# An antibody Fv against 3-hydroxyacyl-ACP dehydratase

The target is 3-hydroxyacyl-ACP dehydratase from Actinomycetes.

Target sequence: MTGASPLAGAVEVLPGDGEFATAARFTVDAAETVLPGHYPGFPIFPGVCLVECTHQGALATAPDGAKGTALAAVESTRFTGPVFPGDRVDIAMAWQRTPDGDWQCRARLSTARGPAASVRLRYARRPAGEAAA

Starting Fv, heavy chain (HC) and light chain (LC), each numbered sequentially: VH: DVQLQESGPSLVKPSQTLSLTCSVTGDSVTSGIWSWIRKFPGNRLEYMGYVLPSGLTIYNPSLKSRISITRDTSKNQYYLDLNSVTTEDTATYYCANTFRGYWGQGTLVTVSA VL: DIVLTQSPATLSVTPGNSVSLSCRASQSVMMALHWYQQKSHESPRLLIKYASTRASGIPSRFRGRGRGTRFRLSINSVETEDFGMYFCQQTFDLVFTFGGGTKLEIK

Here is the predicted structure of the unmutated complex.
């Protein structure tokens, strides 16, 4: 009952285009606990929550070489369109090994209204911790 | 009802680490976005950083690698560590979940020799 | 970082009169701009979320408007309890930032 995730919906894995081009979907629940509980119809799902959804999608679809890594940094974000409660958010991810042996996940998020965000995540075997600031 | 309470030292010497605890009751630190915010003398507010349900942390770049936010889900607490403090870190420190409107009462930390 | 610039820094008003406070963002934050009040010795209190939506329990004399880079908080018929600091804050970017504040004081 209590302790519901602020992202109440689960990330759904979608078919990708090979090991390094992966996809996931997230539906924004109108009852998300990150949003104020007294604010039905909250007009915009926060960008920080889109980063959380992207991370969950990345963990669920990571290439074999990236499994066992942890999020080391959020390297860039760009929020270009709104996401509303009830929206279906599609997450298209492109994976690349970095020269230093880490992994980079470049994600593009979209809804029925069009592009919503771009997020670039870095994964490493040992978390960067405070360095990610 | 949800309550947040800061605890920790009120006086810290320069170059030391400031360590604060936020105790949360009535909600889970794994559910939602939990933050540290400070108010300087002169009434300027700074959003220091926060932790997401996944454990992902986001920090204000002005704090660079000096800040660490962690949590202990078994105690339902989350923490601030701020390294290498100077007198410019003297402030009232708040723990908060600002999206849900929860704030602690704040704790004044003075950094002084 | 997104810089929020509030003006004026101090606003003196006689109770009963109306005021308007400005917040300008260094880049578009769409509608992800919020207003807080902080009175002496109190924690910040959310007034307006997402540019124009009053938080629960906030009197209708508080109204927010704006979008993109320019935002205003209006207080119609200021009451004595309204004096204190007002801050705008954005959650558009991952690094949340506050404006420098406007002090509302009795004239």
């Amino acid at each position: 009952m209590t302790g519901a995730s602020p992202l109440a919906g689960a990330v759904e894995v979608l078919p990708g285009d090979g090991e390094f081009a992966t996809a996931a979907r997230f539906t924004v629940d109108a009852a998300e606990t990150v949003l104020p509980g007294h604010y039905p119809g909250f007009p915009i799902f926060p960008g920080v929550c889109l980063v959380e959804c992207t991370h969950q999608g990345a963990l669920a679809t990571a290439p074999d070489g990236a499994k066992g890594t942890a999020l080391a940094a959020v390297e860039s974000t760009r929020f270009t369109g709104p996401v509303f409660p009830g929206d279906r958010v599609d997450i298209a991810m492109a994976w690349q090994r970095t020269p230093d042996g880490d992994w980079q996940c470049r994600a593009r998020l979209s809804t029925a209204r069009g592009p919503a965000a771009s997020v670039r995540l870095r994964y490493a075997r040992r978390p960067a911790g405070e360095a990610a600031a | 009802d949800v309550q947040l309470q800061e605890s920790g030292p009120s006086l810290v010497k320069p170059s030391q680490t400031l360590s604060l605890t936020c105790s949360v009751t009535g909600d889970s630190v794994t559910s939602g976005i939990w933050s540290w915010i400070r108010k300087f003398p002169g009434n300027r507010l700074e959003y220091m950083g926060y932790v997401l349900p996944s454990g992902l942390t986001i920090y204000n770049p002005s704090l660079k690698s000096r800040i660490s936010i962690t949590r202990d889900t078994s105690k339902n607490q989350y923490y601030l560590d701020l390294n290498s403090v100077t007198t410019e870190d003297t402030a009232t420190y708040y723990c908060a979940n600002t999206f849900r409107g929860y704030w602690g009462q704040g704790t004044l930390v003075t950094v002084s020799a | 970082d997104i810089v929020l610039t509030q003006s004026p820094a101090t606003l003196s008003v006689t109770p009963g009169n109306s005021v308007s406070l400005s917040c300008r963002a260094s880049q578009s934050v769409m509608m992800a701009l919020h207003w807080y009040q902080q009175k002496s010795h109190e924690s910040p209190r959310l007034l307006i979320k997402y540019a124009s939506t009053r938080a629960s329990g906030i009197p209708s004399r508080f109204r927010g408007r704006g979008r993109g880079t320019r935002f205003r908080l209006s207080i119609n018929s200021v009451e004595t309890e309204d004096f204190g600091m007002y801050f705008c804050q954005q959650t558009f970017d991952l690094v949340f930032t506050f404006g420098g504040g406007t002090k509302l004081e009795i004239k």

All structures here are computed, and every change in binding is a model's prediction rather than a measurement.

## CDR-H2 and CDR-L2

The first step is HC S28H + HC L56G. HC S28 has no steady contact, while HC L56 rests against target L71 and V74. According to the prediction, this variant binds far worse than the starting design, which remains the running best. The model can no longer place the antibody with confidence. Glycine removes a hydrophobic contact and loosens the loop, a plausible cause, although the histidine may share the blame.

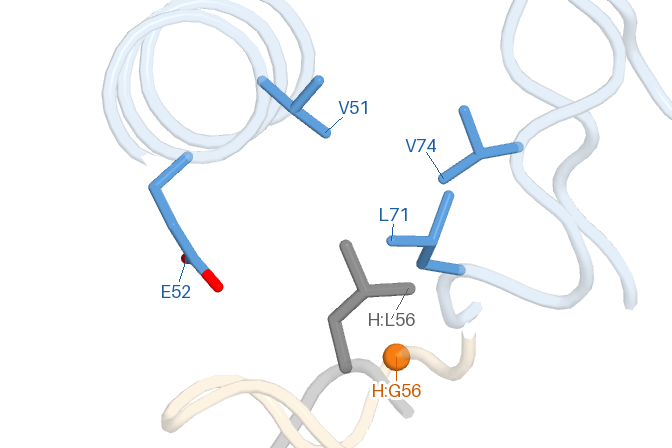
HC L56G near target V51, E52, L71 and V74, with the old side chain gray, the new one orange and target residues blue. Here and below, any dashes link polar atoms that lie close in one sampled model; the discussion ignores those that don't recur across predictions.

Next comes LC T53I + LC T91N, replacing threonines that make no consistent contact with the target. With this pair, the binder likely ranks above the running best, and both mutations are carried forward. LC I53 now lies against target P43, while LC N91 finds no steady partner. The pose shifts, and HC P53 leaves target P6. Isoleucine against a proline ring is a reasonable source of the gain, but neither mutation is tested alone.

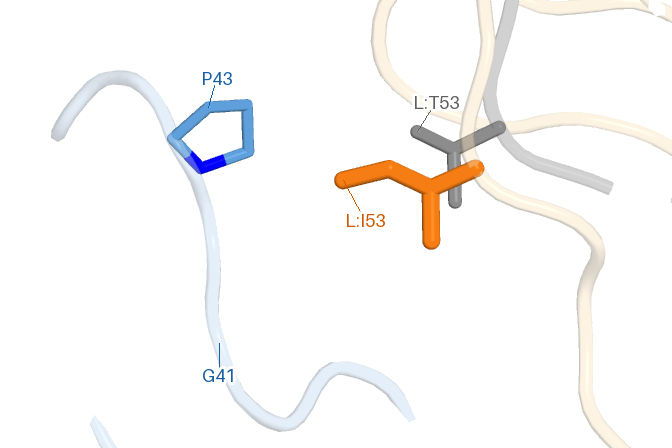
LC T53I beside target G41 and P43.

## CDR-L3 and the target's hydrophobic patch

In HC G32E + LC L94Q, the glycine only grazes target A4, whereas the leucine sits among target V48, V51, V74 and T77. The variant shows far poorer predicted binding and is dropped. No reliable pose emerges. LC L94 bridges a helix and a strand of the target, and a polar amide there would probably give up water without finding good hydrogen-bond partners. The added glutamate could also contribute.

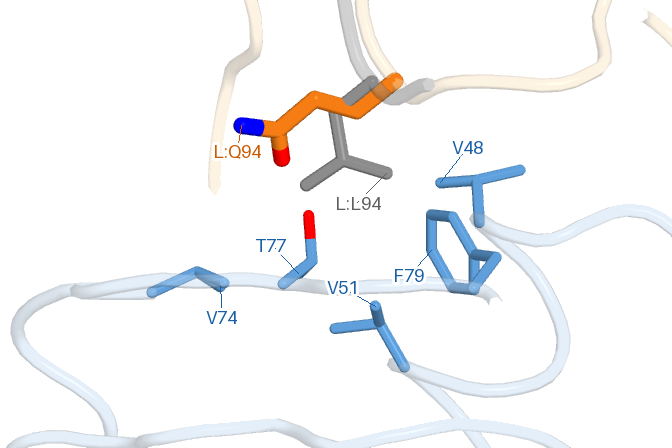
LC L94Q among target V48, V51, V74, T77 and F79.

The following step is HC T98I + LC F92N. HC T98 has no lasting contact, and LC F92 leans on target F79. Modeled together, the mutations appear to impair binding, so the running best stands. In the shifted pose, HC I98 still has no partner and LC N92 merely brushes target G47 and F79. Losing the contact between aromatic rings seems the likelier cost.

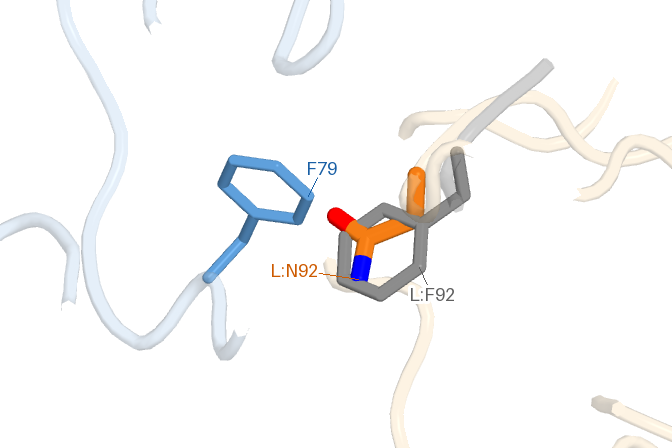
LC F92N next to target F79.

## The target helix at E52

HC L52M + HC S54G alters the part of CDR-H2 facing the helix. HC L52 contacts target V48 and E52, and HC S54 hydrogen-bonds to E52 through both its backbone and its side chain. If you make these mutations, predicted binding goes down, and neither is kept. The pose moves, and HC M52 retains the leucine's partners, but HC G54 only skims target E52 and A133. The missing hydrogen bonds to the glutamate are the natural suspect.

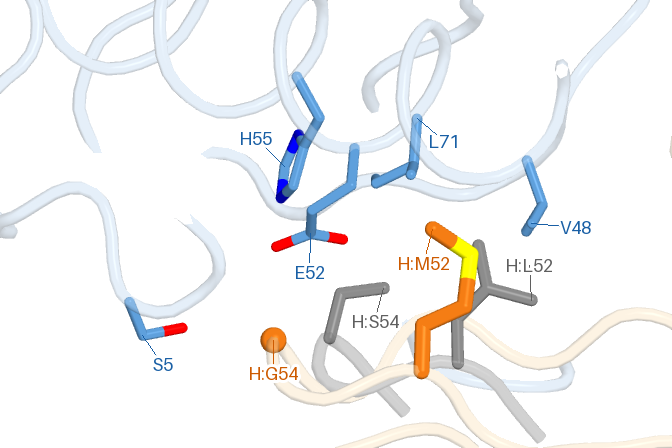
HC L52M + HC S54G with target S5, V48, E52, H55 and L71.

HC S54T + LC I53E revisits that serine and also replaces the isoleucine lying on target P43. Should this pair be introduced, recognition of the target is expected to deteriorate, so it is set aside. The pose shifts, and HC T54 still touches and hydrogen-bonds to target E52, but the backbone bond is gone. LC E53 leaves P43 and makes only glancing contact with target H38 and Y39. Either loss could explain the result.

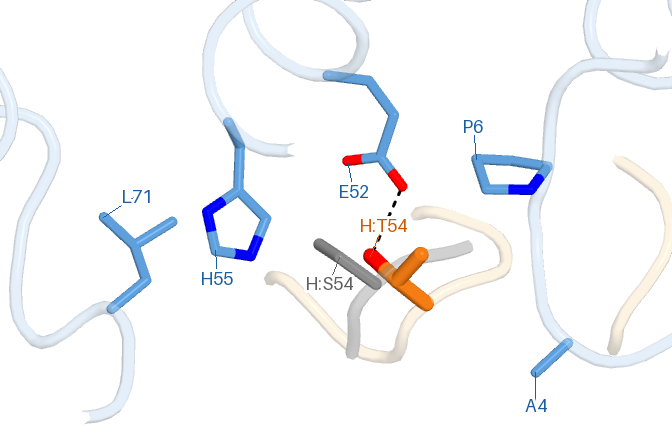
HC S54T with target A4, P6, E52, H55 and L71.

## The target loop from L35 to I44

Both residues changed in HC G32S + HC R100K are peripheral: the glycine grazes target A4 and the arginine grazes target P36. According to the prediction, the variant binds about as well as the running best, which stays in place. HC S32 lightly touches target P6, and HC K100 has no steady contact. These conservative changes probably have little to disturb.

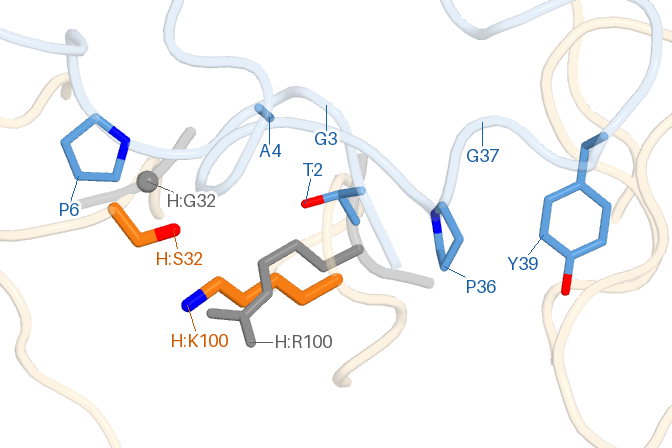
HC G32S + HC R100K near target T2, G3, A4, P6, P36, G37 and Y39.

HC G32D + LC Y50R changes the same glycine along with a tyrosine that rests on target P43. With these mutations, the binder likely ranks below the running best, and they are discarded. The antibody resettles with HC D32 just reaching target L35 and P36, and LC R50 lying along target Y39 and I44. Neither new charge gains a salt bridge, so both may be poorly compensated on this rather nonpolar surface.

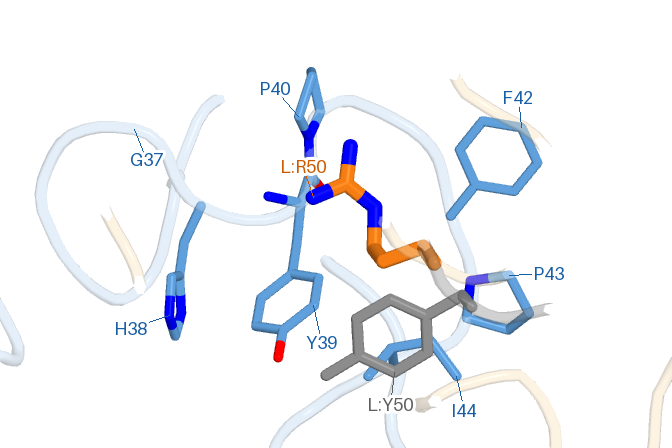
LC Y50R against the target loop from G37 to I44, including Y39 and P43.

## The target's L71–V74 strand and the surface around I44

The next step is HC L56F + LC A32L. HC L56 contacts target L71 and V74, while LC A32 has no regular partner. The variant shows better predicted binding and becomes the running best. HC F56 spreads along target L71, A72, A73 and V74, and LC L32 reaches target I44 and P46. As the pose adjusts, LC M31 also picks up target F42. Both larger side chains appear to cover more hydrophobic surface, so the credit cannot be divided. The result does fit the poor showing of glycine at HC 56.

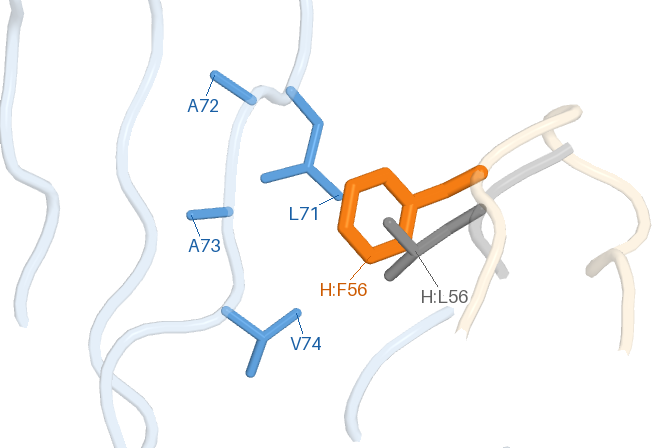
HC L56F along target L71, A72, A73 and V74.

LC Y50E + LC F92Y replaces the aromatic residues that sit on target P43 and F79, respectively. The modeled pair appears to leave binding essentially unaffected and is not adopted. LC E50 contacts target P43 and I44 and hydrogen-bonds to the I44 backbone. LC Y92 stays on target F79 and bonds to its backbone too. However, the pose shifts, LC M30 loses target I44, and LC M31 loses target F42. The new bonds may simply offset the lost packing. Evidently a charge can be tolerated at LC 50, perhaps because this one finds a polar partner.

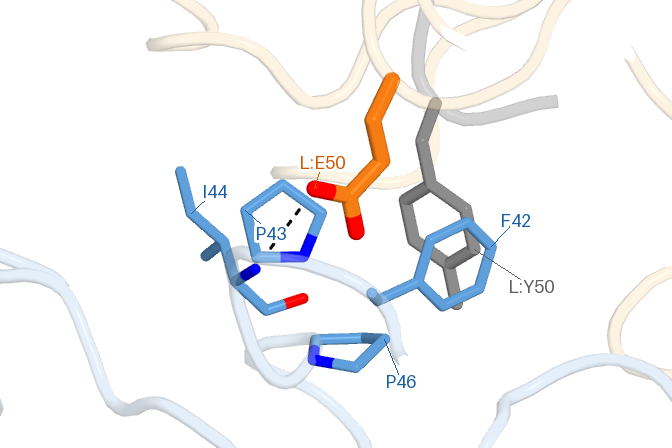
LC Y50E with target F42, P43, I44 and P46.

In LC M30W + LC K49H, the methionine touches target I44 and G81, and the framework lysine only brushes target P36. If you make this pair, predicted binding goes up, and both mutations join the running best. LC W30 covers target I44, F79, T80, G81 and P82, although LC M31 lets go of target F42. LC H49 has just a faint contact with target Y39. The broad indole, linking separate stretches of the target, is the more likely contributor, though it is not tested by itself.

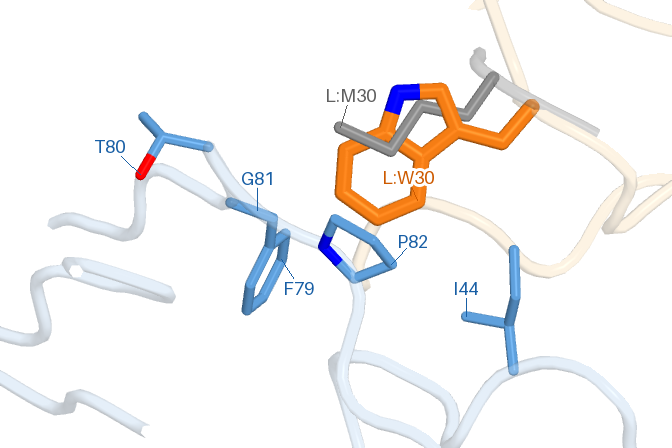
LC M30W against target I44, F79, T80, G81 and P82.

## The rim and center of the interface

LC S56D + LC N91Q changes a serine with no steady contact and an asparagine that grazes target P46. Should these mutations be made, recognition is predicted to continue much as before, so the running best is retained. The pose shifts, but neither new side chain engages the target consistently, which probably explains the indifference.

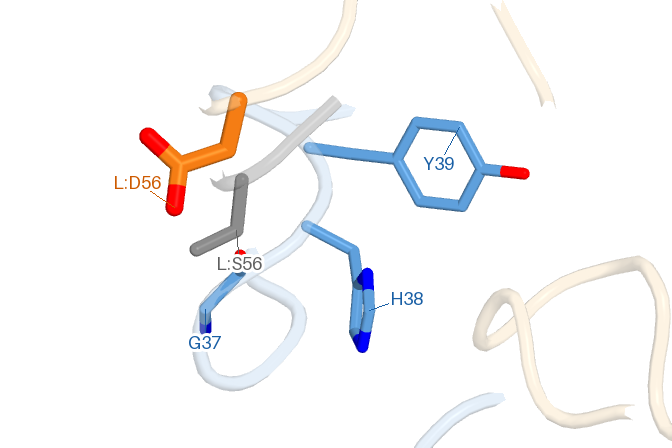
LC S56D near target G37, H38 and Y39.

In HC I33W + LC R54A, the isoleucine sits on target V48 and the arginine has no stable contact. According to the prediction, the variant binds worse than the running best, and it is dropped. HC W33 reaches widely, to target P6, L7, V34, V48 and C49, while LC A54 remains unengaged. The shifted pose brings HC P53 onto target P6, LC H49 onto target P36 and LC Y50 onto target L35. But target E52 loses both its packing with HC P53 and its hydrogen bonds with HC S54. The tryptophan may wedge CDR-H2 away from the helix, costing more than the extra contacts repay.

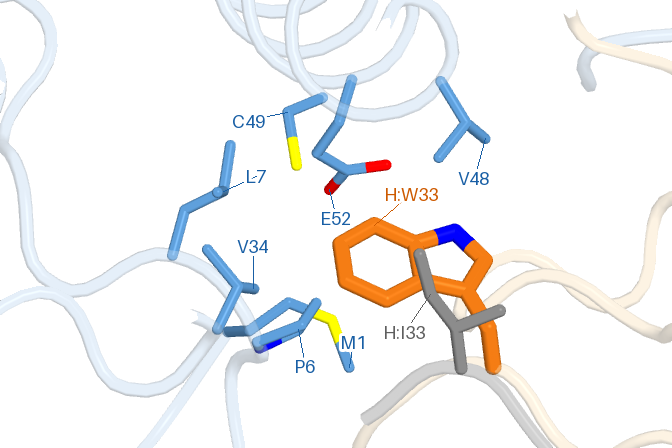
HC I33W among target M1, P6, L7, V34, V48, C49 and E52.

LC L32I + LC F92V replaces the leucine on target I44 and the phenylalanine that, in this pose, only lightly touches target G47 and F79. With this pair, the binder likely ranks far below the running best, and neither mutation is kept. LC I32 still contacts target I44, and LC V92 makes a backbone-to-backbone hydrogen bond with target G47. The pose moves so that LC D93 meets target F79 while LC W30 loses it. The aromatic ring at LC 92 may help support the neighboring loops, but the contacts do not fully explain so large a drop.

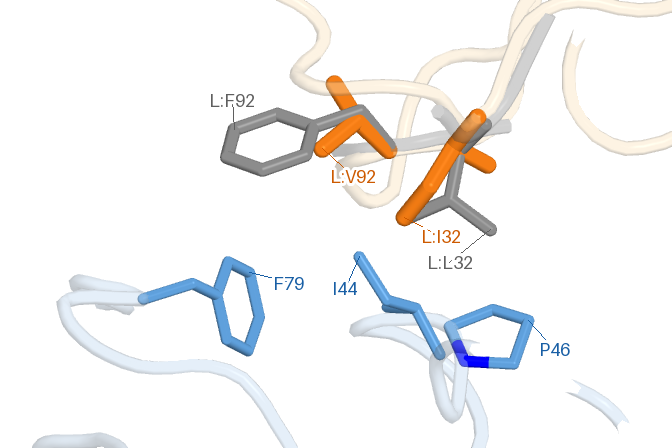
LC L32I + LC F92V with target I44, P46 and F79.

## The complete interface

The best design overall carries HC L56F + LC M30W + LC A32L + LC K49H + LC T53I + LC T91N. It is predicted to bind far better than the starting Fv, with a confidently modeled interface.

Final sequence: VH: DVQLQESGPSLVKPSQTLSLTCSVTGDSVTSGIWSWIRKFPGNRLEYMGYVLPSGFTIYNPSLKSRISITRDTSKNQYYLDLNSVTTEDTATYYCANTFRGYWGQGTLVTVSA VL: DIVLTQSPATLSVTPGNSVSLSCRASQSVWMLLHWYQQKSHESPRLLIHYASIRASGIPSRFRGRGRGTRFRLSINSVETEDFGMYFCQQNFDLVFTFGGGTKLEIK

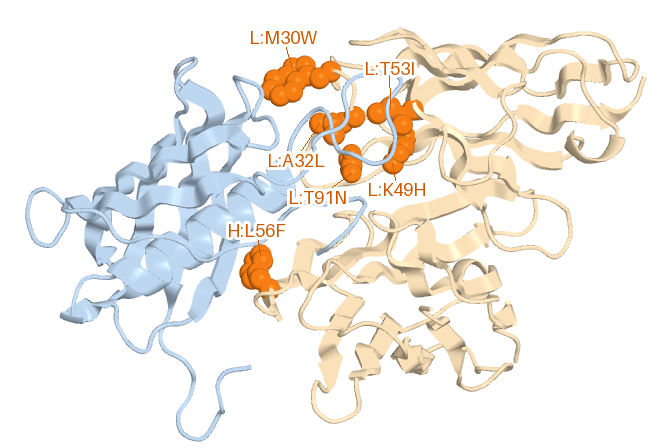
The final complex, with the target pale blue, the binder pale orange and side chains that differ from the start shown as orange spheres.

## What this target wants

The predictions favor broad hydrophobic coverage around a polar anchor. Target V48 is central, surrounded by HC I33, Y50, L52 and F99 and by LC L94 and F96. The anchor is target E52, best served among the residues tried by serine at HC 54, with its backbone and side-chain hydrogen bonds.

Around that core, the models favor phenylalanine at HC 56 along the target's L71–V74 strand, tryptophan at LC 30 over target I44 and F79–P82, and leucine at LC 32 against I44. They also favor keeping leucine at LC 94 and an aromatic ring at LC 92. Isoleucine at LC 53 arrives with a predicted gain, though it is not among the final interface's main contacts.

Since every mutation comes paired, the cautions are inferences. The predictions argue against glycine at HC 54 or 56, a polar residue at LC 94, a small one at LC 92, charges left without partners, and bulk at HC 33 that pulls CDR-H2 off target E52.